Reshaping a nanobody against a translation elongation factor-like protein

The target, a translation elongation factor-like protein from the Parcubacteria group: MAEKKEQKIADVTHIYGQIKVAILHILKPLGEGQTIHFKGHTTDFTQQVESMQIEHEQVQKVKKGDDIGLKVDKDVRVGDEVFLVEE

The starting nanobody: EVQLVESGGGLVQAGGSLRLSCAASGSDVEINAVGWYRQAPGKQRVVVASIFPGGITLYSNSVKGRFTISRDNAKNTVYLQMNSLKPEDTAVYYCWLIDLDDNLYWGQGTQVTVSS

A model of the two together, with the target as the first chain:
Amino acid sequence: MAEKKEQKIADVTHIYGQIKVAILHILKPLGEGQTIHFKGHTTDFTQQVESMQIEHEQVQKVKKGDDIGLKVDKDVRVGDEVFLVEE
Amino acid sequence: EVQLVESGGGLVQAGGSLRLSCAASGSDVEINAVGWYRQAPGKQRVVVASIFPGGITLYSNSVKGRFTISRDNAKNTVYLQMNSLKPEDTAVYYCWLIDLDDNLYWGQGTQVTVSS
């Protein structure tokens, strides 16, 4: 059985739970449409990355050091880790 | 107590534009995050556009490229410029505000109706 390796690409640094948005600090490149996996003590789910913006510009890709807001499908917590699901 | 007052809604033909405003008043509120939801008849409310600290913005896919959120910190006012409106944009639009203590406020909503 082949195992899928996931790379950590961001940390959750802030949560706006009432509007289901997480702020992510990006550690490795991430592109629109990729699938990411939120992992934490009570958190384990995947979702696709929707559109992203930096400084009022639409971007298809973000890089190390960027901070972005992302709508989350389920609840997450500060300190949860975010992994890229390859393939 | 903080009050949010929306204005600028109305009836518009498809392809048209509207600009919504939301003014925060009533007390000394310091804004952390602001934005807009909408709720169409029979549907759940969804976040449309948001501004977060550091200039981070977030738009839903259904409005990106057509709507622009902005704020005027001097007036404690947030705006939603809505261009290229479609009948699917018909909804009650609510502004919301989260202050530095994580208290959430929202307004009574303003109706936007887009006719074909």

The site consists of several target strands and their adjoining loops. At the start, nanobody F52 in CDR2 lies against target Y16, I19, V21 and I23, CDR3 meets target Y16, Q18 and I19, and framework K64 forms a salt bridge with target E32.

Numbering runs sequentially along each chain, following no antibody scheme, and residues are the nanobody's unless marked as the target's. Every structure and outcome here comes from computation rather than measurement. Each round modifies the working design, the best one so far.

Problem. Make a call on E30R: keep, cut, or indifferent?

Solution. Keep; predicted binding improves. Neither side chain at this CDR1 position touches the target consistently, so contacts do not explain why the charge reversal helps.

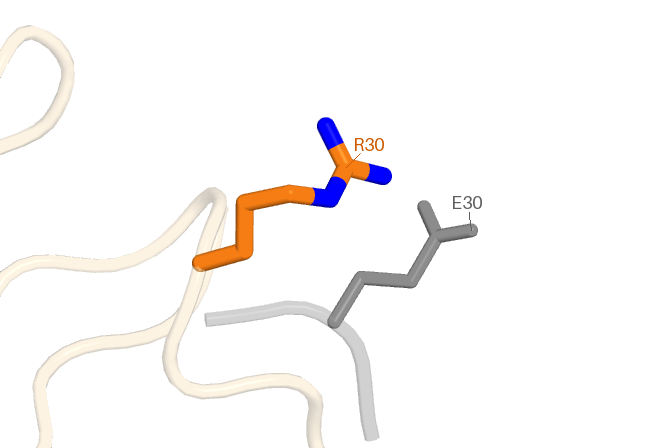
E30R, with the old side chain gray, the new one orange, and no target residue (blue in other close-ups) near enough to draw. Dashes in these pictures mark polar contacts in a single prediction; the text counts only contacts that most of the models share.

Problem. Does I56L+Y59F enhance affinity over the working design?

Solution. No, predicted affinity falls, and both are dropped. In CDR2, I56 touches target I23, D67 and I68, whereas leucine reaches only target I68. Position 59 still meets target Q53. Lost packing is a plausible cause, though neither substitution is tested alone.

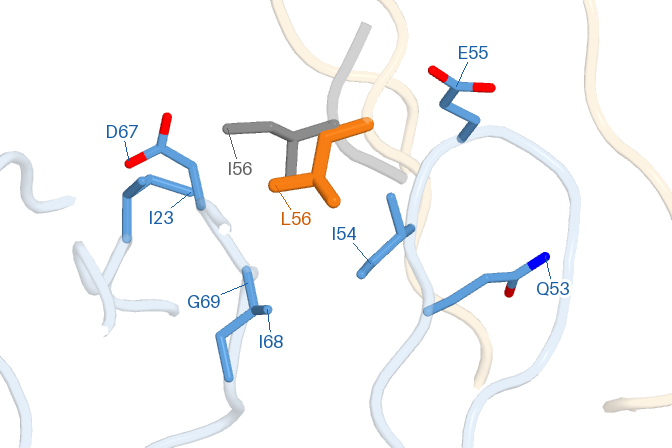
I56L beside target I23, D67 and I68.

Problem. Does T57I loosen the nanobody's hold?

Solution. No, the modelled hold is about the same, and threonine stays. This CDR2 residue trades a glancing touch on target Q53 for packing against target H56, with no evident benefit.

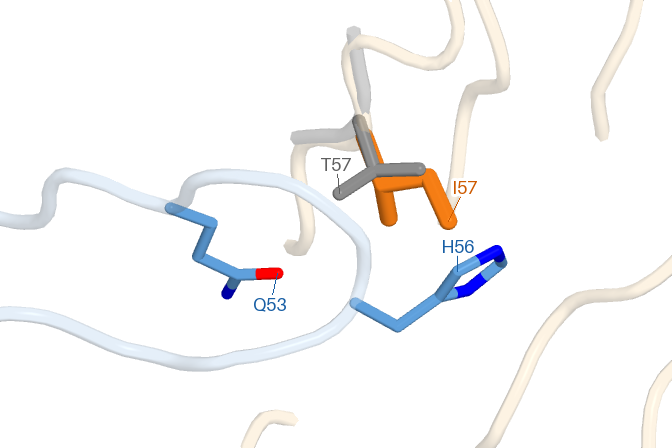
T57I with target Q53 and H56.

Problem. What should we expect from T57Y?

Solution. Binding is predicted to improve, so Y57 is carried forward. Where threonine only grazes target Q53, tyrosine rests against target E55 and H56, hydrogen bonding to the latter. Y59 also gains a backbone hydrogen bond to target Q53. A long ring with a polar tip seems to suit this polar loop.

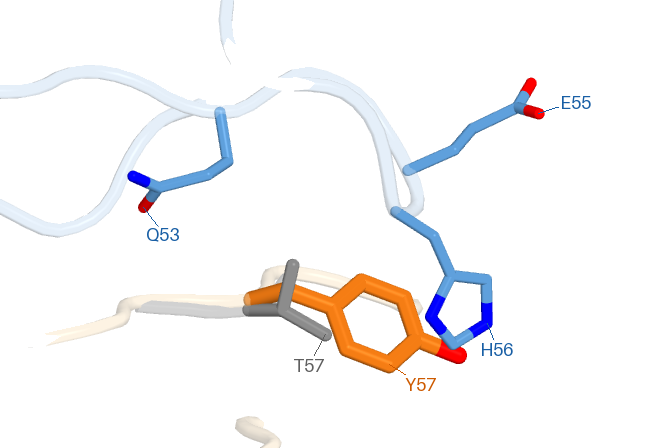
T57Y near target Q53, E55 and H56.

Problem. Keep, cut, or indifferent: where does F52W+Y59S fall?

Solution. Keep both; computed binding improves. The nanobody shifts, and the larger ring at 52 leaves target Y16, I19 and V21 for target I68 and G69, retaining target I23. Target G69, having no side chain, plausibly leaves room for it. Position 59 exchanges its contacts with target Q53 for a backbone bond with target S51.

G55 and Y57 now pair backbone to backbone with target E55 and Q53, much like a neighboring strand, while framework Y37 and V46 reach target I19 and K71. The credit belongs to the two substitutions jointly.

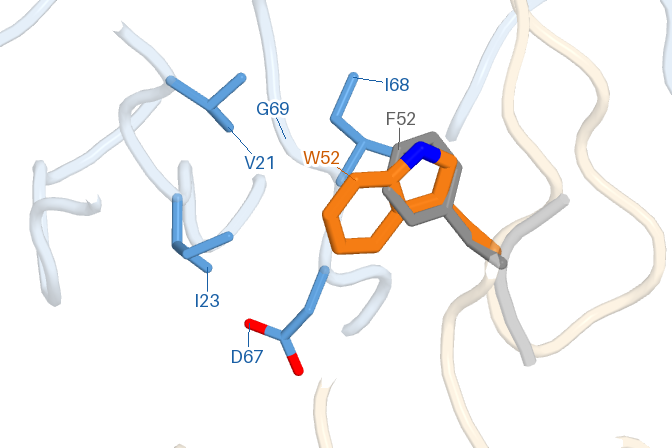
F52W among target V21, I23, I68 and G69, with the old binder laid onto the new pose.

Problem. Does Y57I raise affinity?

Solution. No, predicted affinity drops sharply, and tyrosine stays. Isoleucine preserves the backbone bond and packing with target Q53 but loses the packing and hydrogen bond that tyrosine now makes with target E55. Shorter reach and the missing hydroxyl may both matter.

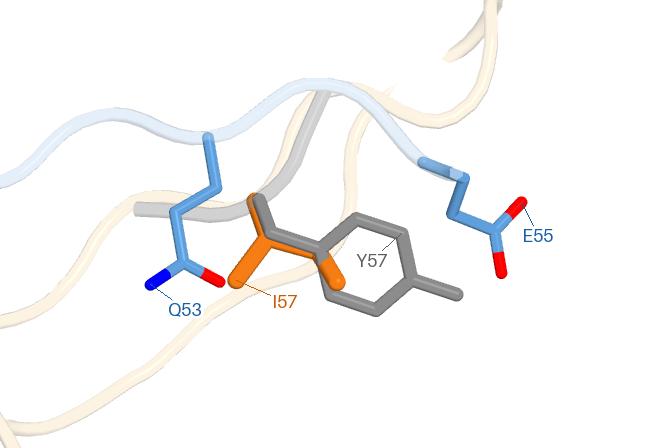
Y57I with target Q53 and E55.

Problem. Would L58F weaken the hold?

Solution. Yes, the modelled hold is far weaker, so leucine remains. Both CDR2 side chains touch target M52, and phenylalanine adds target I68 and L70. However, G55 loses its backbone bond with target E55, I56 leaves target I54, and V46 leaves target K71. The extra bulk may pry its neighbors away.

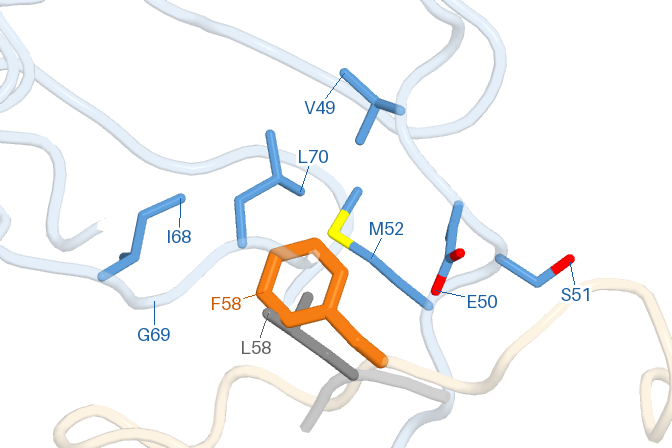
L58F beside target M52, I68 and L70.

Problem. What is the likely outcome of W52F+Y57T+I98E?

Solution. Predicted binding is severely impaired, and the set is discarded. It removes the tryptophan on target I23, I68 and G69, the tyrosine on target Q53 and E55, and CDR3's isoleucine on target Y16. The variant cannot be placed reliably, so its contacts are unknown.

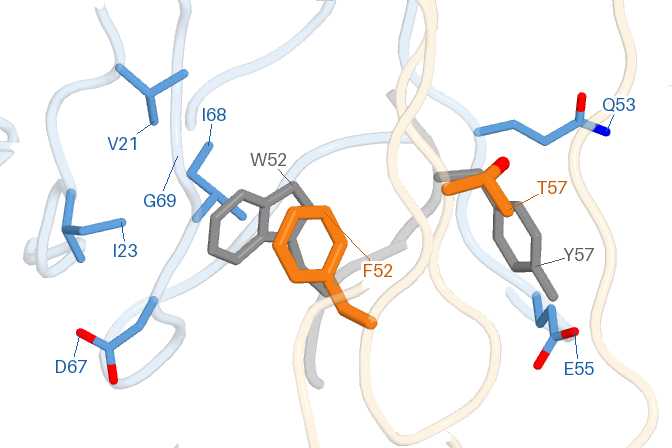
W52F+Y57T laid onto the earlier pose, near target I23, Q53, E55 and I68.

Problem. What is your call on Y57E: keep, cut, or indifferent?

Solution. Cut; computed binding is much worse. Glutamate retains the contacts with target Q53 and forms hydrogen bonds to target H56, but abandons target E55. Repulsion between the two acids may outweigh the new bonds.

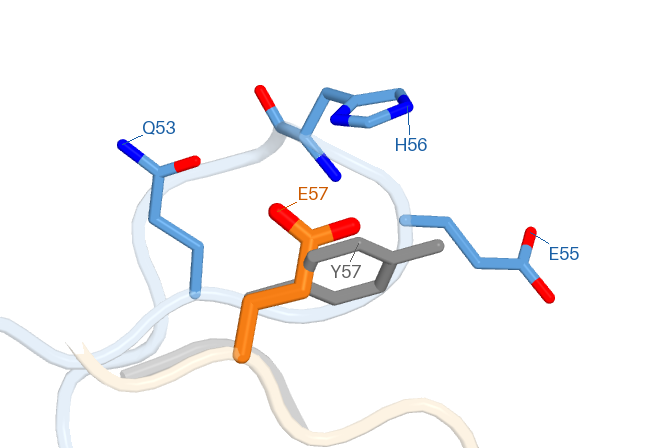
Y57E near target Q53, E55 and H56.

Problem. Does the I98F variant show enhanced affinity?

Solution. No, expected affinity is greatly diminished, and I98 stays. Isoleucine rests on target Y16, while phenylalanine yields no dependable binding arrangement. Perhaps the rigid ring does not fit there.

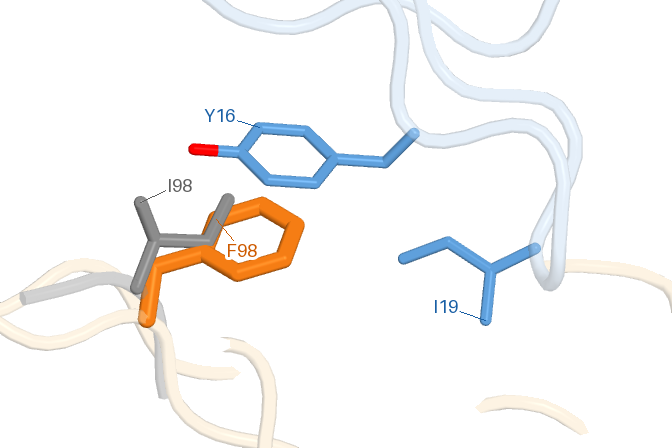
I98F with target Y16 and I19.

Problem. Does G54F+Y57L+D102F reduce the grip on the target?

Solution. Yes, the predicted grip is greatly reduced, and none is retained. In CDR2, F54 merely brushes the target, as glycine does. In CDR3, F102 keeps the backbone bond to target Y16 and adds packing on target H14. L57 still touches target E55 but loses the hydrogen bond to it, a possible cause that this round cannot isolate.

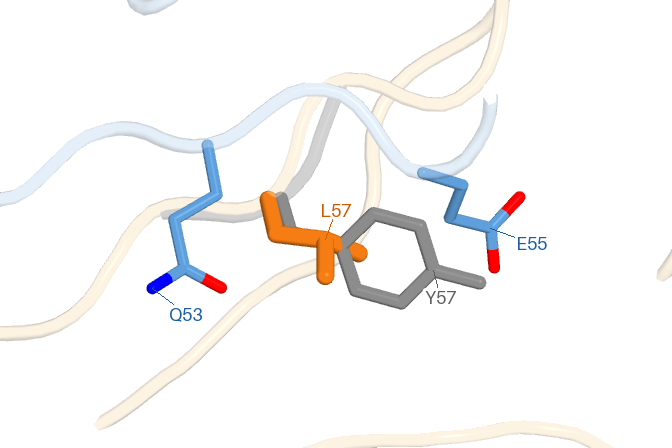
Y57L beside target Q53 and E55.

Problem. How should W52D+G54T+D102G compare with the working design?

Solution. Binding is predicted to be far poorer, so all three go. No trustworthy pose emerges. Replacing tryptophan with a charge beside hydrophobic target I23 and I68 is a reasonable suspect, though removing one glycine and adding another could also disturb the loops.

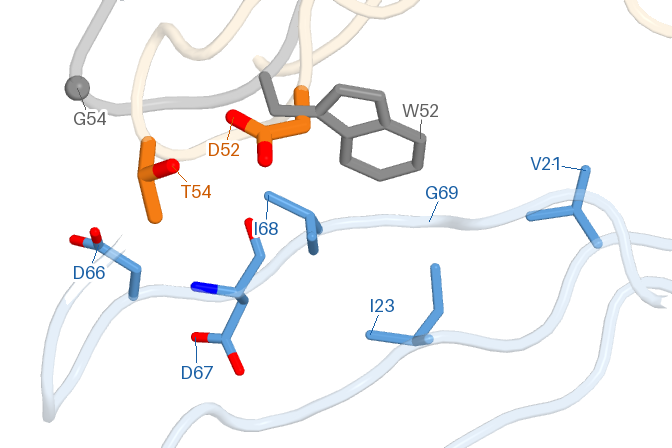
W52D+G54T laid onto the earlier pose, near target I23, D66 and I68.

Problem. Is D102S+L104E one to keep, to cut, or to shrug at?

Solution. Cut; modelled binding worsens greatly. D102 bonds through the backbone to target Y16, and its CDR3 neighbor L104 covers target Y16, Q18 and I19. The variant's placement is uncertain, but burying glutamate on that largely nonpolar patch would probably be costly.

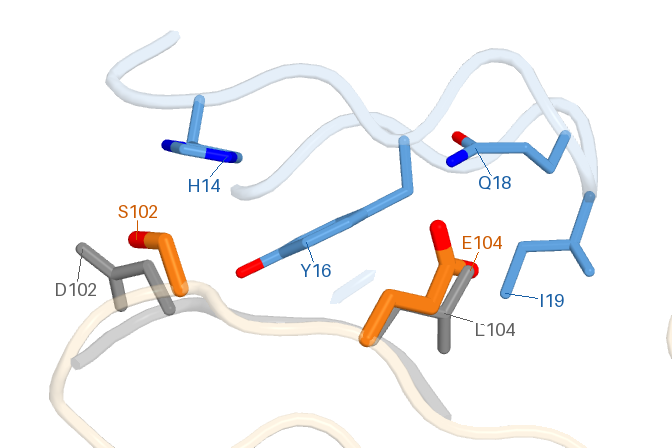
D102S+L104E laid onto the earlier pose, near target H14, Y16, Q18 and I19.

Problem. Is affinity higher with W52F+I98E?

Solution. No, it is predicted to be much lower, and the pair is rejected. The pose shifts, returning F52 to its starting contacts. E98 stays on target Y16 and hydrogen bonds to the backbone of target G17, Q18 and I19. Meanwhile Y37 and V47 lose target I19, and V46 loses target K71. The new bonds apparently cannot make up for the lost packing.

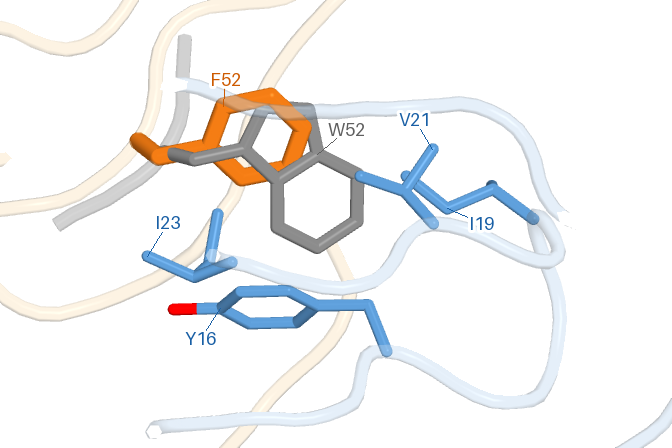
W52F among target Y16, I19, V21 and I23, with the old binder laid onto the new pose.

Problem. Might W52L+Y57L loosen the hold?

Solution. Yes, the computed hold is much looser, so neither stays. L52 touches target Y16 instead of target I23, I68 and G69, and L57 lacks the hydrogen bond to target E55. The nanobody again shifts and loses framework contacts, suggesting that tryptophan helps set its orientation.

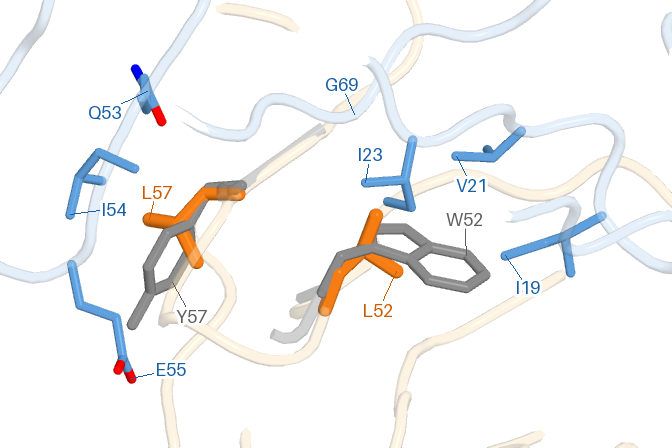
W52L+Y57L near target I23, Q53 and E55, with the old binder laid onto the new pose.

Problem. What would you forecast for Y57F+I98T?

Solution. Predicted binding is heavily impaired, and the working design stands. One substitution strips the hydroxyl from the ring by target E55, and the other puts a smaller, polar residue where isoleucine meets target Y16. With no credible complex, the contacts cannot say which matters more.

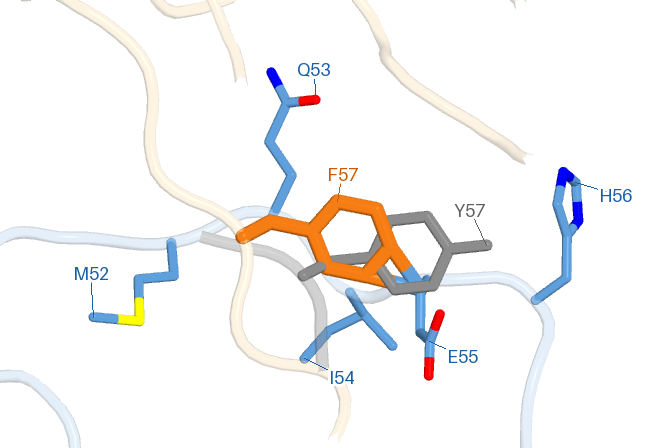
Y57F with target Q53, E55 and H56.

Problem. Make a call on G55R+S59Y+D102L: keep, cut, or indifferent?

Solution. Keep all three; predicted binding improves. Each position preserves its backbone bond and adds packing: R55 against target E55 and H56, Y59 against target Q53, and L102 against target H14. Framework N61 also engages target E50, while Y57 no longer contacts target E55. Arginine plausibly suits that acidic neighbor, but the gain cannot be assigned to one substitution.

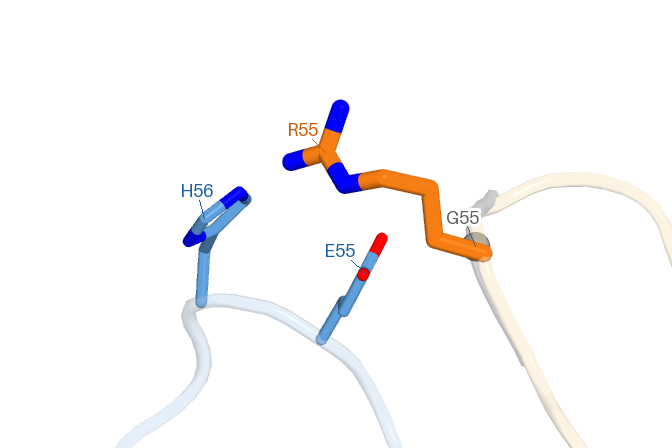
G55R beside target E55 and H56.

The best design overall carries E30R+F52W+G55R+T57Y+D102L, with position 59 back at its original tyrosine, and is predicted to bind far better than the start.

Its sequence: EVQLVESGGGLVQAGGSLRLSCAASGSDVRINAVGWYRQAPGKQRVVVASIWPGRIYLYSNSVKGRFTISRDNAKNTVYLQMNSLKPEDTAVYYCWLIDLDLNLYWGQGTQVTVSS

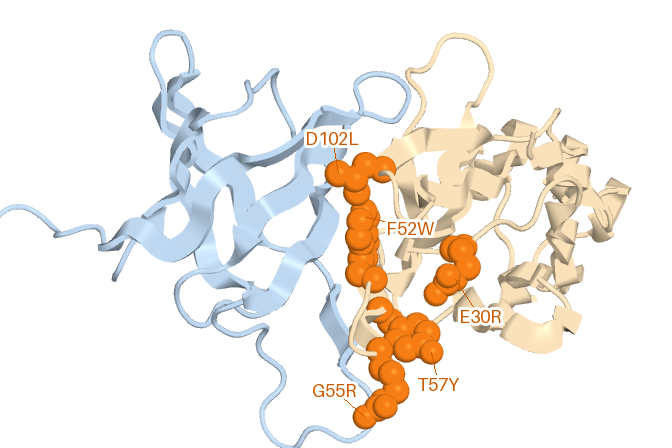
The final complex, with the target pale blue, the nanobody pale orange, and side chains that differ from the start as orange spheres.

What, then, does this target want? The predictions favor a CDR2 whose backbone at 55, 57 and 59 pairs with target E55, Q53 and S51. Around that pairing they favor tryptophan at 52 over target V21, I23, I68 and G69, tyrosine at 57, and aliphatic side chains at 56 and 58. R55, Y59 and L102 are favored as a group, and R30 for reasons unseen.

They also favor hydrophobic cover for target Y16 and I19, supplied by W96, I98 and L104 with framework Y37 and V47. They argue against phenylalanine at 58 or 98 and isoleucine or glutamate in place of Y57. From combined substitutions only, they also warn against smaller residues at 52 and acids at 52, 98 or 104.